The target is an ABM domain-containing protein from Actinomycetes, possibly a single domain of it: MSNTLVIIAGFVAKPGQEQRLRAELTAMIAPSLAEEGCLGYHPYTDPTRADRMIIVEEWTDAEALDHHFSLPHFKQVAAALNEILAEPFSLRRLTDVPG

The starting binder is a nanobody, numbered sequentially rather than by an antibody scheme: EVQLVESGGGLVQPGGSLTLSCAASGFTFGVAYMAWYRQAPGKKRELVAGIYPGDVTNYDDSVKGRFTISRDNAKNSVYLQMNSLRAEDTAVYYCARQTYDSDPERNYVWGQGTLVTVSS

Co-folded model of the target and the binder:
């Protein structure tokens, strides 16, 4: 039975910042996947909303995600996002459907 | 259950300072974005300051340089140091915590608020 943490991170760019958002989230992919506790880290765009992206993330546990937030590549991107985002990014945990 | 209890509000003169505190309970990990919002009479609730995991912060432009958000994960607490207070800062201040709930309507938990009055 999996104890992994599956997260959807949501991002909304300010007008004119959409390409910067894409670039910053793209830059997160390789360093995040290299982390020991990262099982998946995949950004996606919304075909109807140029200002919106999500990242589907999977982590071994919440401690792995907490560690991710302490790392320089996250801190660099999070600081840049302060200028790019229309609102703070969101995080939602997905849960398994019982069955 | 996650509960948020704000304290430290009060009456202060323009130019004064206050420190708001928010104690969280039911918190198991420090992986959430924490924020202070405020709501003045007749206005919508607005972001004042937020703090990401890893202590990266953001501020509304109207409070930059005057307010400082901080957190102590060991105490499950977040703080807002407010300096150089102005009449426009008068509002009820709310602590908010992202809960990772899969339901977007439960993705945030709000405290009951603490009143800050800056009287000239």
């Amino acid at each position: 039975m999996s104890n992994t943490l599956v997260i959807i991170a949501g991002f909304v760019a300010k007008p004119g910042q959409e390409q910067r958002l894409r670039a910053e989230l793209t830059a997160m992919i390789a360093p995040s996947l290299a982390e020991e506790g990262c099982l998946g880290y995949h950004p996606y765009t919304d075909p109807t909303r140029a200002d919106r992206m999500i990242i589907v993330e999977e982590w071994t546990d919440a401690e792995a995600l907490d560690h991710h937030f302490s790392l320089p590549h996250f801190k660099q991107v999070a600081a840049a996002l302060n200028e790019i985002l229309a609102e703070p990014f969101s995080l939602r945990r997905l849960t398994d459907v019982p069955g | 259950e996650v509960q948020l209890v704000e304290s430290g509000g009060g009456l202060v003169q323009p130019g004064g300072s206050l420190t708001l505190s928010c104690a969280a309970s039911g918190f198991t990990f420090g992986v959430a974005y924490m924020a202070w919002y405020r709501q003045a009479p007749g206005k919508k609730r607005e972001l004042v300051a937020g703090i990401y995991p890893g202590d990266v912060t953001n501020y509304d432009d109207s409070v930059k340089g005057r307010f400082t958000i901080s957190r102590d994960n060991a105490k499950n607490s977040v703080y807002l140091q407010m300096n150089s207070l102005r009449a426009e800062d008068t509002a009820v201040y709310y602590c908010a915590r992202q809960t990772y709930d899969s339901d977007p309507e439960r993705n945030y938990v709000w405290g009951q608020g603490t009143l800050v009055t800056v009287s000239s």

The site spans a helical surface of the target (Phe69, Lys75, Ala78), a loop (Pro88, Phe89) and the following strand (Ser90 to Arg93). The nanobody's CDR1 and CDR2 cover the helical surface and loop, while CDR3 meets the strand. All structures are computed, and each statement about binding is a prediction drawn from them, not a measurement. Each step makes one change to the template, the best design so far.

## Step 1: V56Y

V56Y is expected to reduce affinity. Val56 in CDR2 rests against the target's Lys75 and Ala78, and the tyrosine variant cannot be placed reliably. A large ring may not fit so close to the helix.

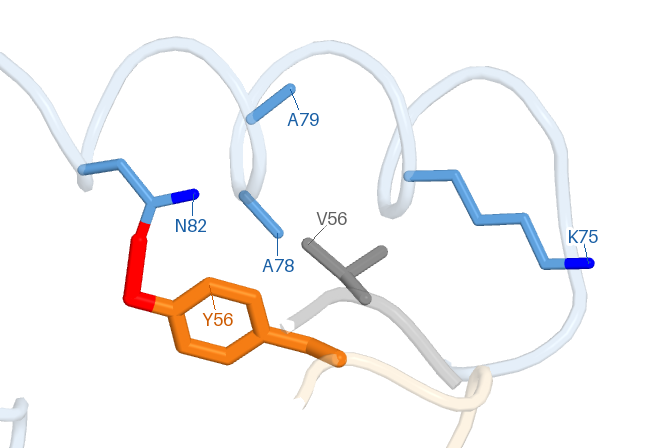
V56Y, with the old side chain in gray, the new one in orange, and target Lys75, Ala78, Ala79 and Asn82 in blue. Each close-up shows one of several predicted models, with close polar atoms joined by dashes; some don't hold up in repeat predictions, and the text doesn't count them.

## Step 2: Y52N

With Y52N, predicted affinity decreases. Tyr52 in CDR2 lies against the target's Pro88 and Phe89. The variant has no dependable model, but a small, polar asparagine probably cannot cover this nonpolar loop.

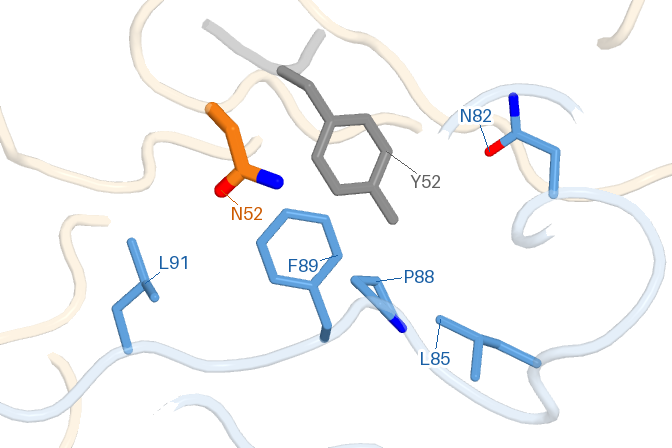
Y52N beside target Asn82, Leu85, Pro88, Phe89 and Leu91.

## Step 3: V56D

Predicted binding is reduced by V56D. Aspartate could in principle pair with target Lys75, yet no convincing bound arrangement emerges. Losing valine's nonpolar contact while partly burying a charge is a plausible cost.

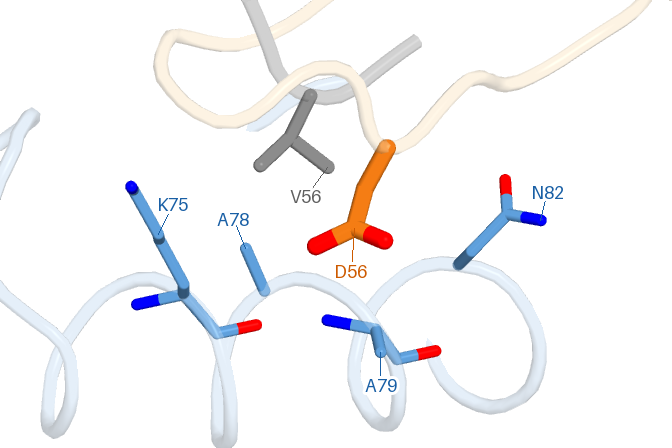
V56D near target Lys75, Ala78, Ala79 and Asn82.

## Step 4: G54R

G54R lowers predicted affinity. Gly54 in CDR2 only grazes the target's Phe69 and Lys75, and the variant's placement is uncertain. The loop may need glycine's small size or backbone freedom.

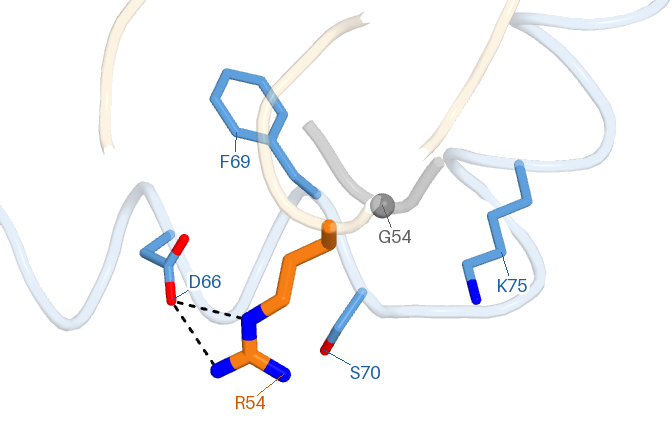
G54R near target Asp66, Phe69, Ser70 and Lys75.

## Step 5: Y100V

Predicted binding is essentially unchanged by Y100V, so the template keeps tyrosine. Tyr100 in CDR3 touches target Ile7 and Leu91 and shares a backbone hydrogen bond with Arg93. Valine instead meets target Ser90 and Arg92, while binder Val56 gains contact with target Phe74. The gains and losses appear to balance.

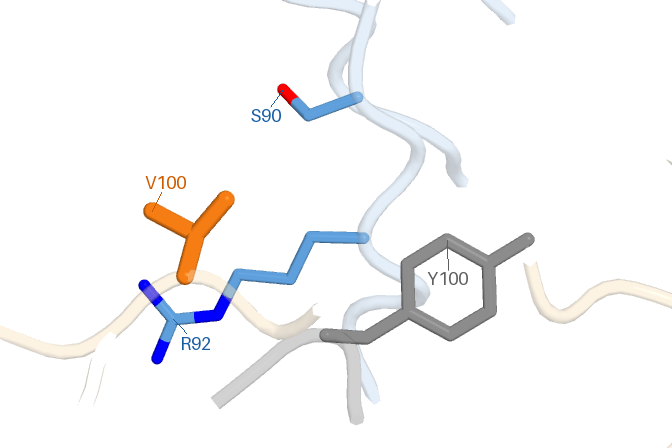
Y100V with target Ser90 and Arg92, the old binder laid onto the new pose.

## Step 6: Y52R

Y52R is expected to reduce affinity. It removes the ring that covers target Pro88 and Phe89, and the resulting complex is uncertain. Since both asparagine and the longer arginine fall short, reach alone seems unable to replace tyrosine's flat surface.

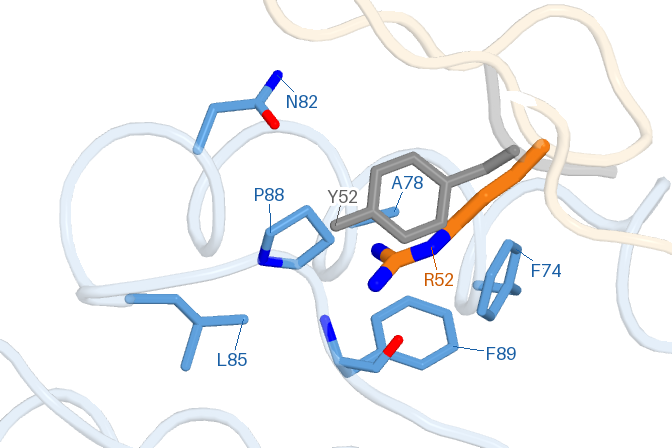
Y52R laid onto the earlier design's pose, near target Phe74, Asn82, Pro88 and Phe89.

## Step 7: Q98R

Predicted affinity increases greatly with Q98R, and this variant becomes the template. Gln98 in CDR3 contacts target Ser90 and hydrogen bonds to the backbone of Leu91. Arginine keeps the Ser90 contact but bonds to the backbone of target Pro88, and the backbone of binder Gly54 gains a hydrogen bond to target Lys75. Arginine's long reach and hydrogen-donating tip suit a backbone carbonyl and may seat the whole nanobody more favorably.

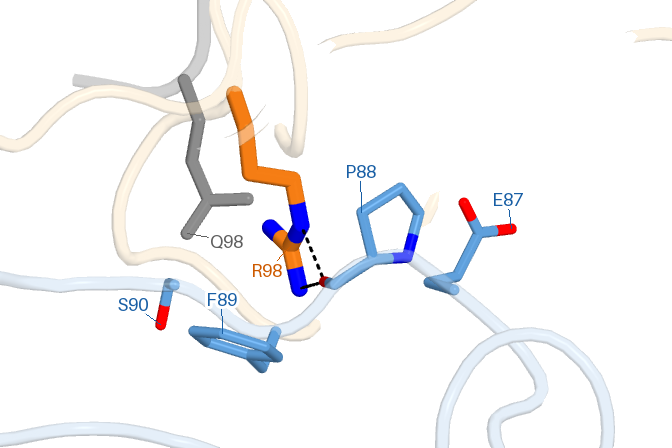
Q98R with target Glu87 through Ser90, the old binder laid onto the new pose.

## Step 8: V31I

V31I is expected to enhance affinity and is carried forward. In the template, Val31 of CDR1 touches target Phe69 and Leu91. Isoleucine retains both and extends to target Arg92 and Arg93, suggesting that its extra carbon fills space beside the strand.

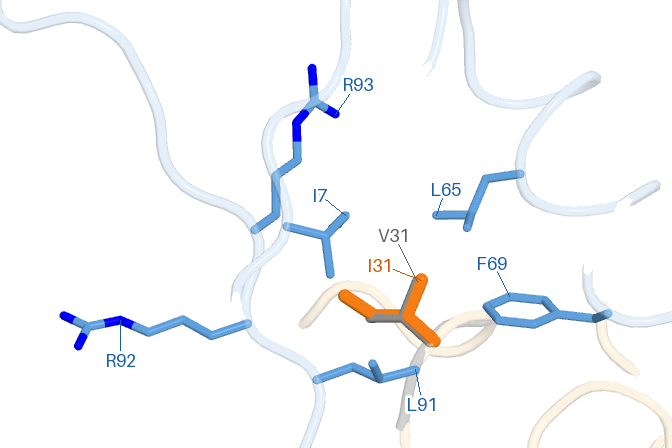
V31I among target Ile7, Leu65, Phe69 and Leu91 through Arg93.

## Step 9: Y33I

With Y33I, predicted binding is sharply reduced. Tyr33 in CDR1 leans on target Pro88, and the variant yields no trustworthy complex. Aromatic rings stack well on proline, an interaction that a branched aliphatic side chain probably cannot reproduce.

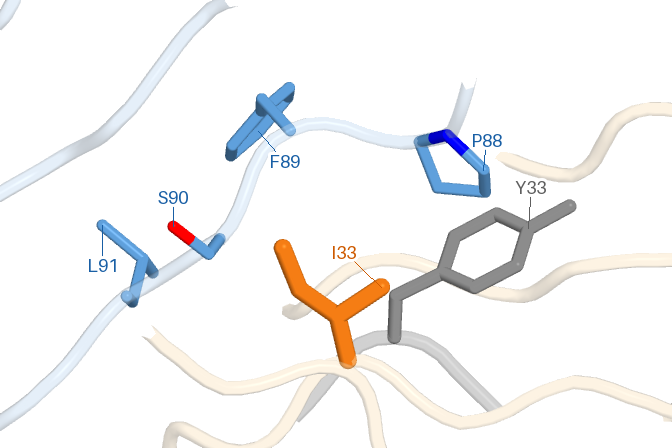
Y33I beside target Pro88 through Leu91.

## Step 10: S102W

Predicted binding is improved by S102W, which joins the template. Ser102 in CDR3 makes only glancing contact with target Val12, whereas tryptophan spreads across the target's Gly10, Val12, Arg52 and Ile54. The broad indole likely buries strand surface that serine leaves exposed.

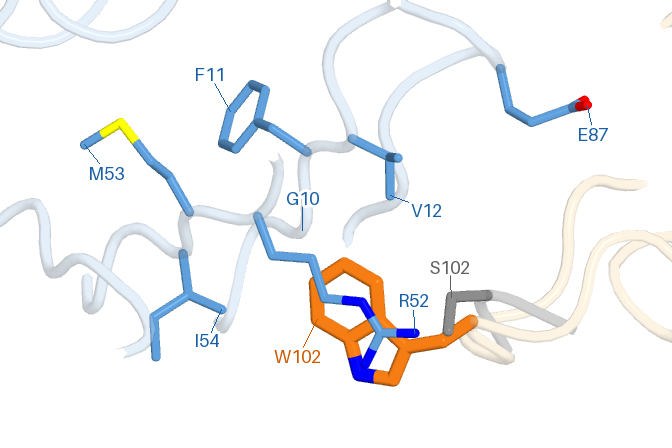
S102W with target residues including Gly10, Val12, Arg52 and Ile54.

## Step 11: G30D

G30D leaves predicted affinity about the same and is not adopted. At this CDR1 position, glycine and aspartate alike merely brush target Phe69, so the added charge probably stays in solvent.

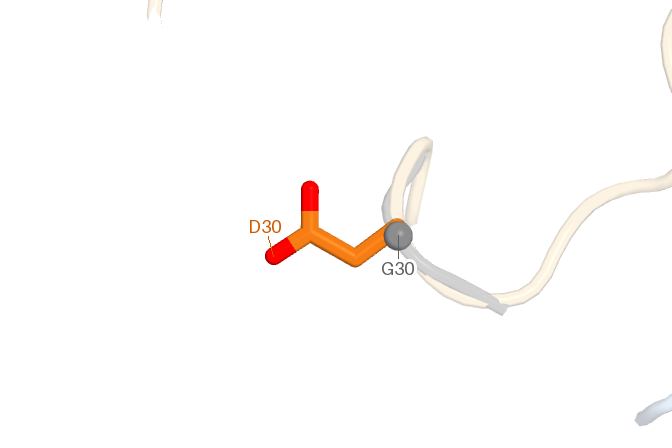
G30D, with no target residue close enough to be drawn.

## Step 12: Y100D

Y100D has little effect on predicted binding, and tyrosine stays. Binder Tyr100 now lies against target Leu91 and Arg92. Aspartate loses Leu91 but keeps Arg92 and forms a salt bridge with it, apparently an even trade of packing for charge pairing.

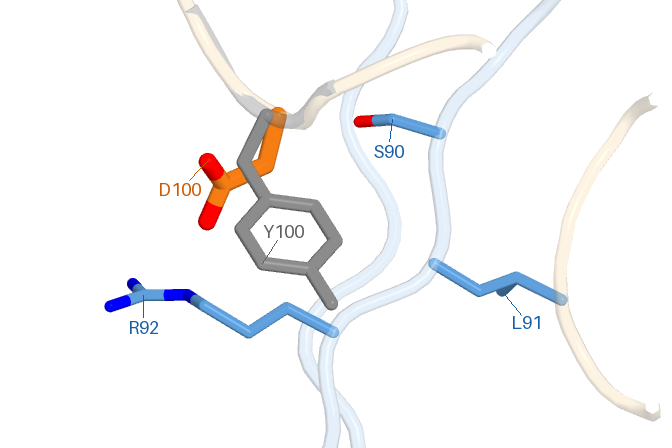
Y100D beside target Ser90, Leu91 and Arg92.

## Step 13: R98L

Predicted affinity decreases steeply with R98L. Leucine touches target Pro88 and Ser90 but cannot make arginine's hydrogen bond to the Pro88 backbone. Elsewhere, binder Trp102 loses target Gly10 and Val12, and binder Tyr100 exchanges target Leu91 for Ile8 and Gly10. A backbone hydrogen bond from binder Thr57 to target Asn82 appears but evidently does not compensate. Arginine may therefore help position the rest of CDR3.

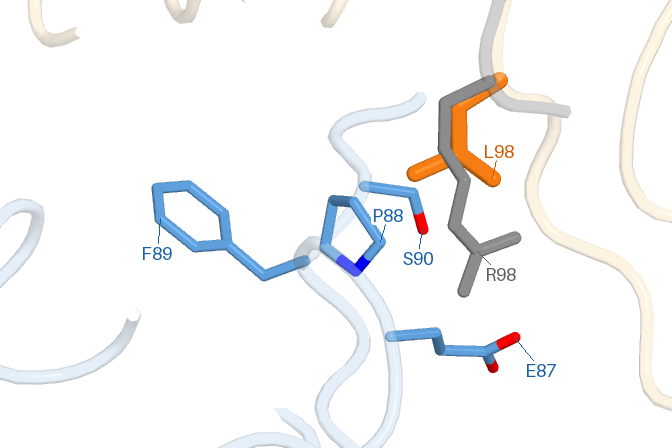
R98L beside target Glu87 through Ser90.

## Step 14: I31L

Predicted binding holds roughly level with I31L, so isoleucine remains. Binder Ile31 contacts target Phe69, Leu91 and Arg92. Leucine keeps only Phe69, and binder Arg98 loses target Ser90. The contacts do not explain why these losses cost so little.

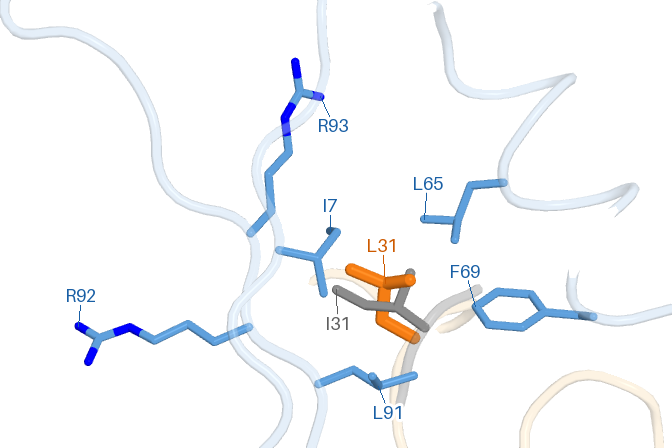
I31L among target Ile7, Leu65, Phe69 and Leu91 through Arg93.

## Step 15: G54Q

G54Q is expected to reduce affinity substantially. Glutamine hydrogen bonds to target Asp66 and touches Phe69 and Ser70, but glycine's backbone bond to target Lys75 disappears. Binder Ile31 also loses target Phe69 and Arg92, and binder Val56 loses target Ala78. Together with G54R, this suggests that a long side chain here displaces its neighbors.

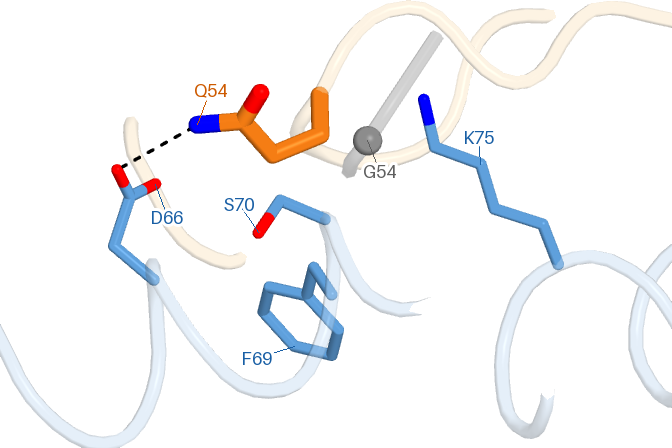
G54Q near target Asp66, Phe69, Ser70 and Lys75.

## Step 16: V56W

V56W causes a large drop in predicted affinity. Binder Val56 nestles against target Lys75, Ala78 and Ala79, while tryptophan keeps only the alanines. Binder Pro53 gains target Leu91, but the binder's Gly54 and Ile31 lose their links to target Lys75 and Phe69, respectively. As with tyrosine, the ring seems too bulky.

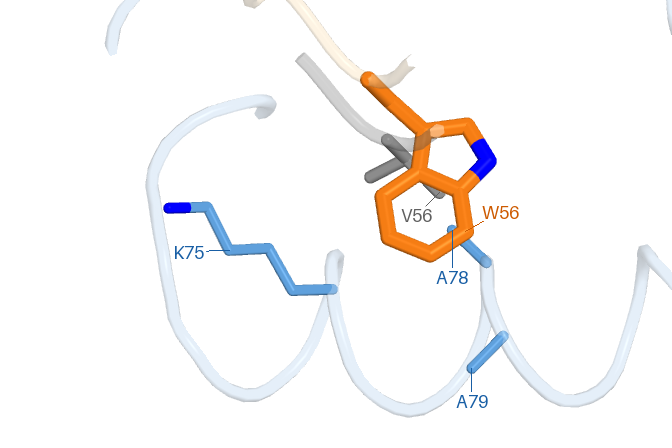
V56W against target Lys75, Ala78 and Ala79.

## Step 17: Y52W

Predicted binding is greatly reduced by Y52W. Tryptophan still covers target Pro88 and Phe89 and adds a hydrogen bond to Asn82, while binder Arg98 gains packing against Pro88. However, the hydrogen bond that the template's Tyr52 makes to the backbone of target Phe89 is lost. An aromatic ring alone thus seems insufficient without tyrosine's shape and hydroxyl.

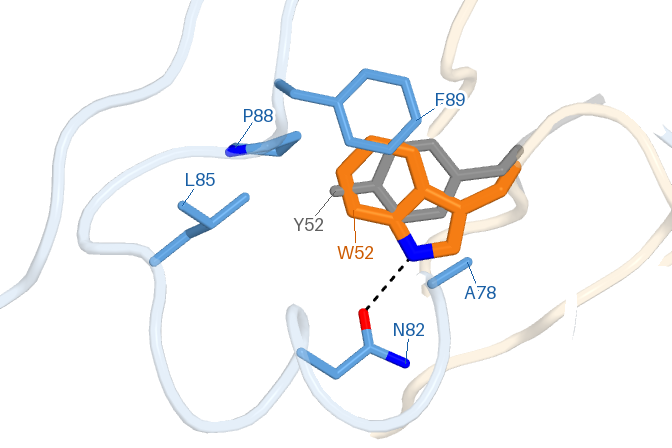
Y52W beside target Ala78, Asn82, Leu85, Pro88 and Phe89.

## Step 18: Y33L

With Y33L, predicted affinity decreases sharply. The binder loses the ring that rests on target Pro88, and no reliable complex is obtained. Leucine fares much like isoleucine, suggesting that hydrophobicity alone is not enough here.

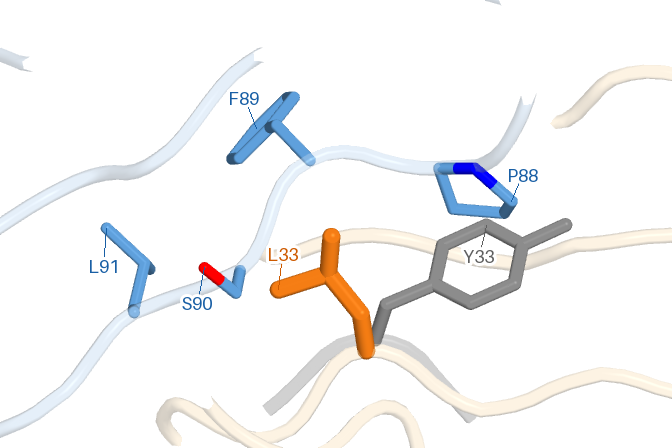
Y33L beside target Pro88 through Leu91.

## What the target asks of a binder

The best design combines Q98R, V31I and S102W, with a confidently modeled interface and predicted binding far better than at the start: EVQLVESGGGLVQPGGSLTLSCAASGFTFGIAYMAWYRQAPGKKRELVAGIYPGDVTNYDDSVKGRFTISRDNAKNSVYLQMNSLRAEDTAVYYCARRTYDWDPERNYVWGQGTLVTVSS

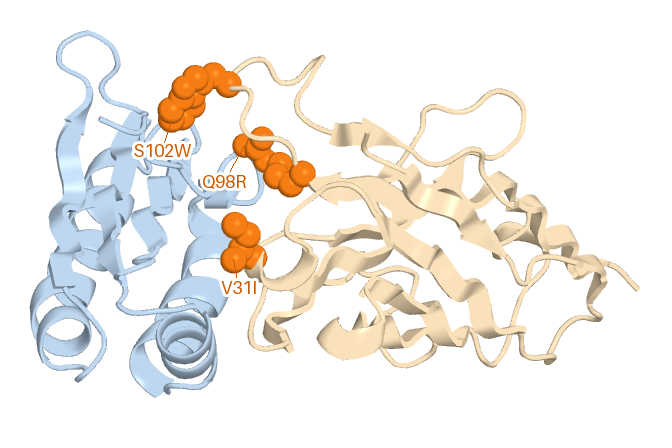
The final complex, with the target in pale blue, the binder in pale orange, and the side chains from Q98R, V31I and S102W as orange spheres.

The predictions favor a binder centered on the target's Pro88 and Phe89. The binder's Tyr33 and Tyr52 set rings against this loop, while its Tyr52 and Arg98 hydrogen bond to the loop's backbone. Against the helical surface, they favor a compact CDR2, with glycine at 54 and a small nonpolar valine at 56. Added nonpolar bulk helps at binder position 31, where isoleucine and leucine perform similarly, and at 102, where tryptophan reaches further strand surface.

Binder positions 30 and 100 tolerate the changes tried, without predicted gain. The models argue against aliphatic replacements at 33 or 98, long side chains at 54, large rings or a negative charge at 56, and replacing Tyr52, even with tryptophan. They also caution against new contacts that come at the price of the hydrogen bonds made by the binder's Tyr52, Gly54 and Arg98.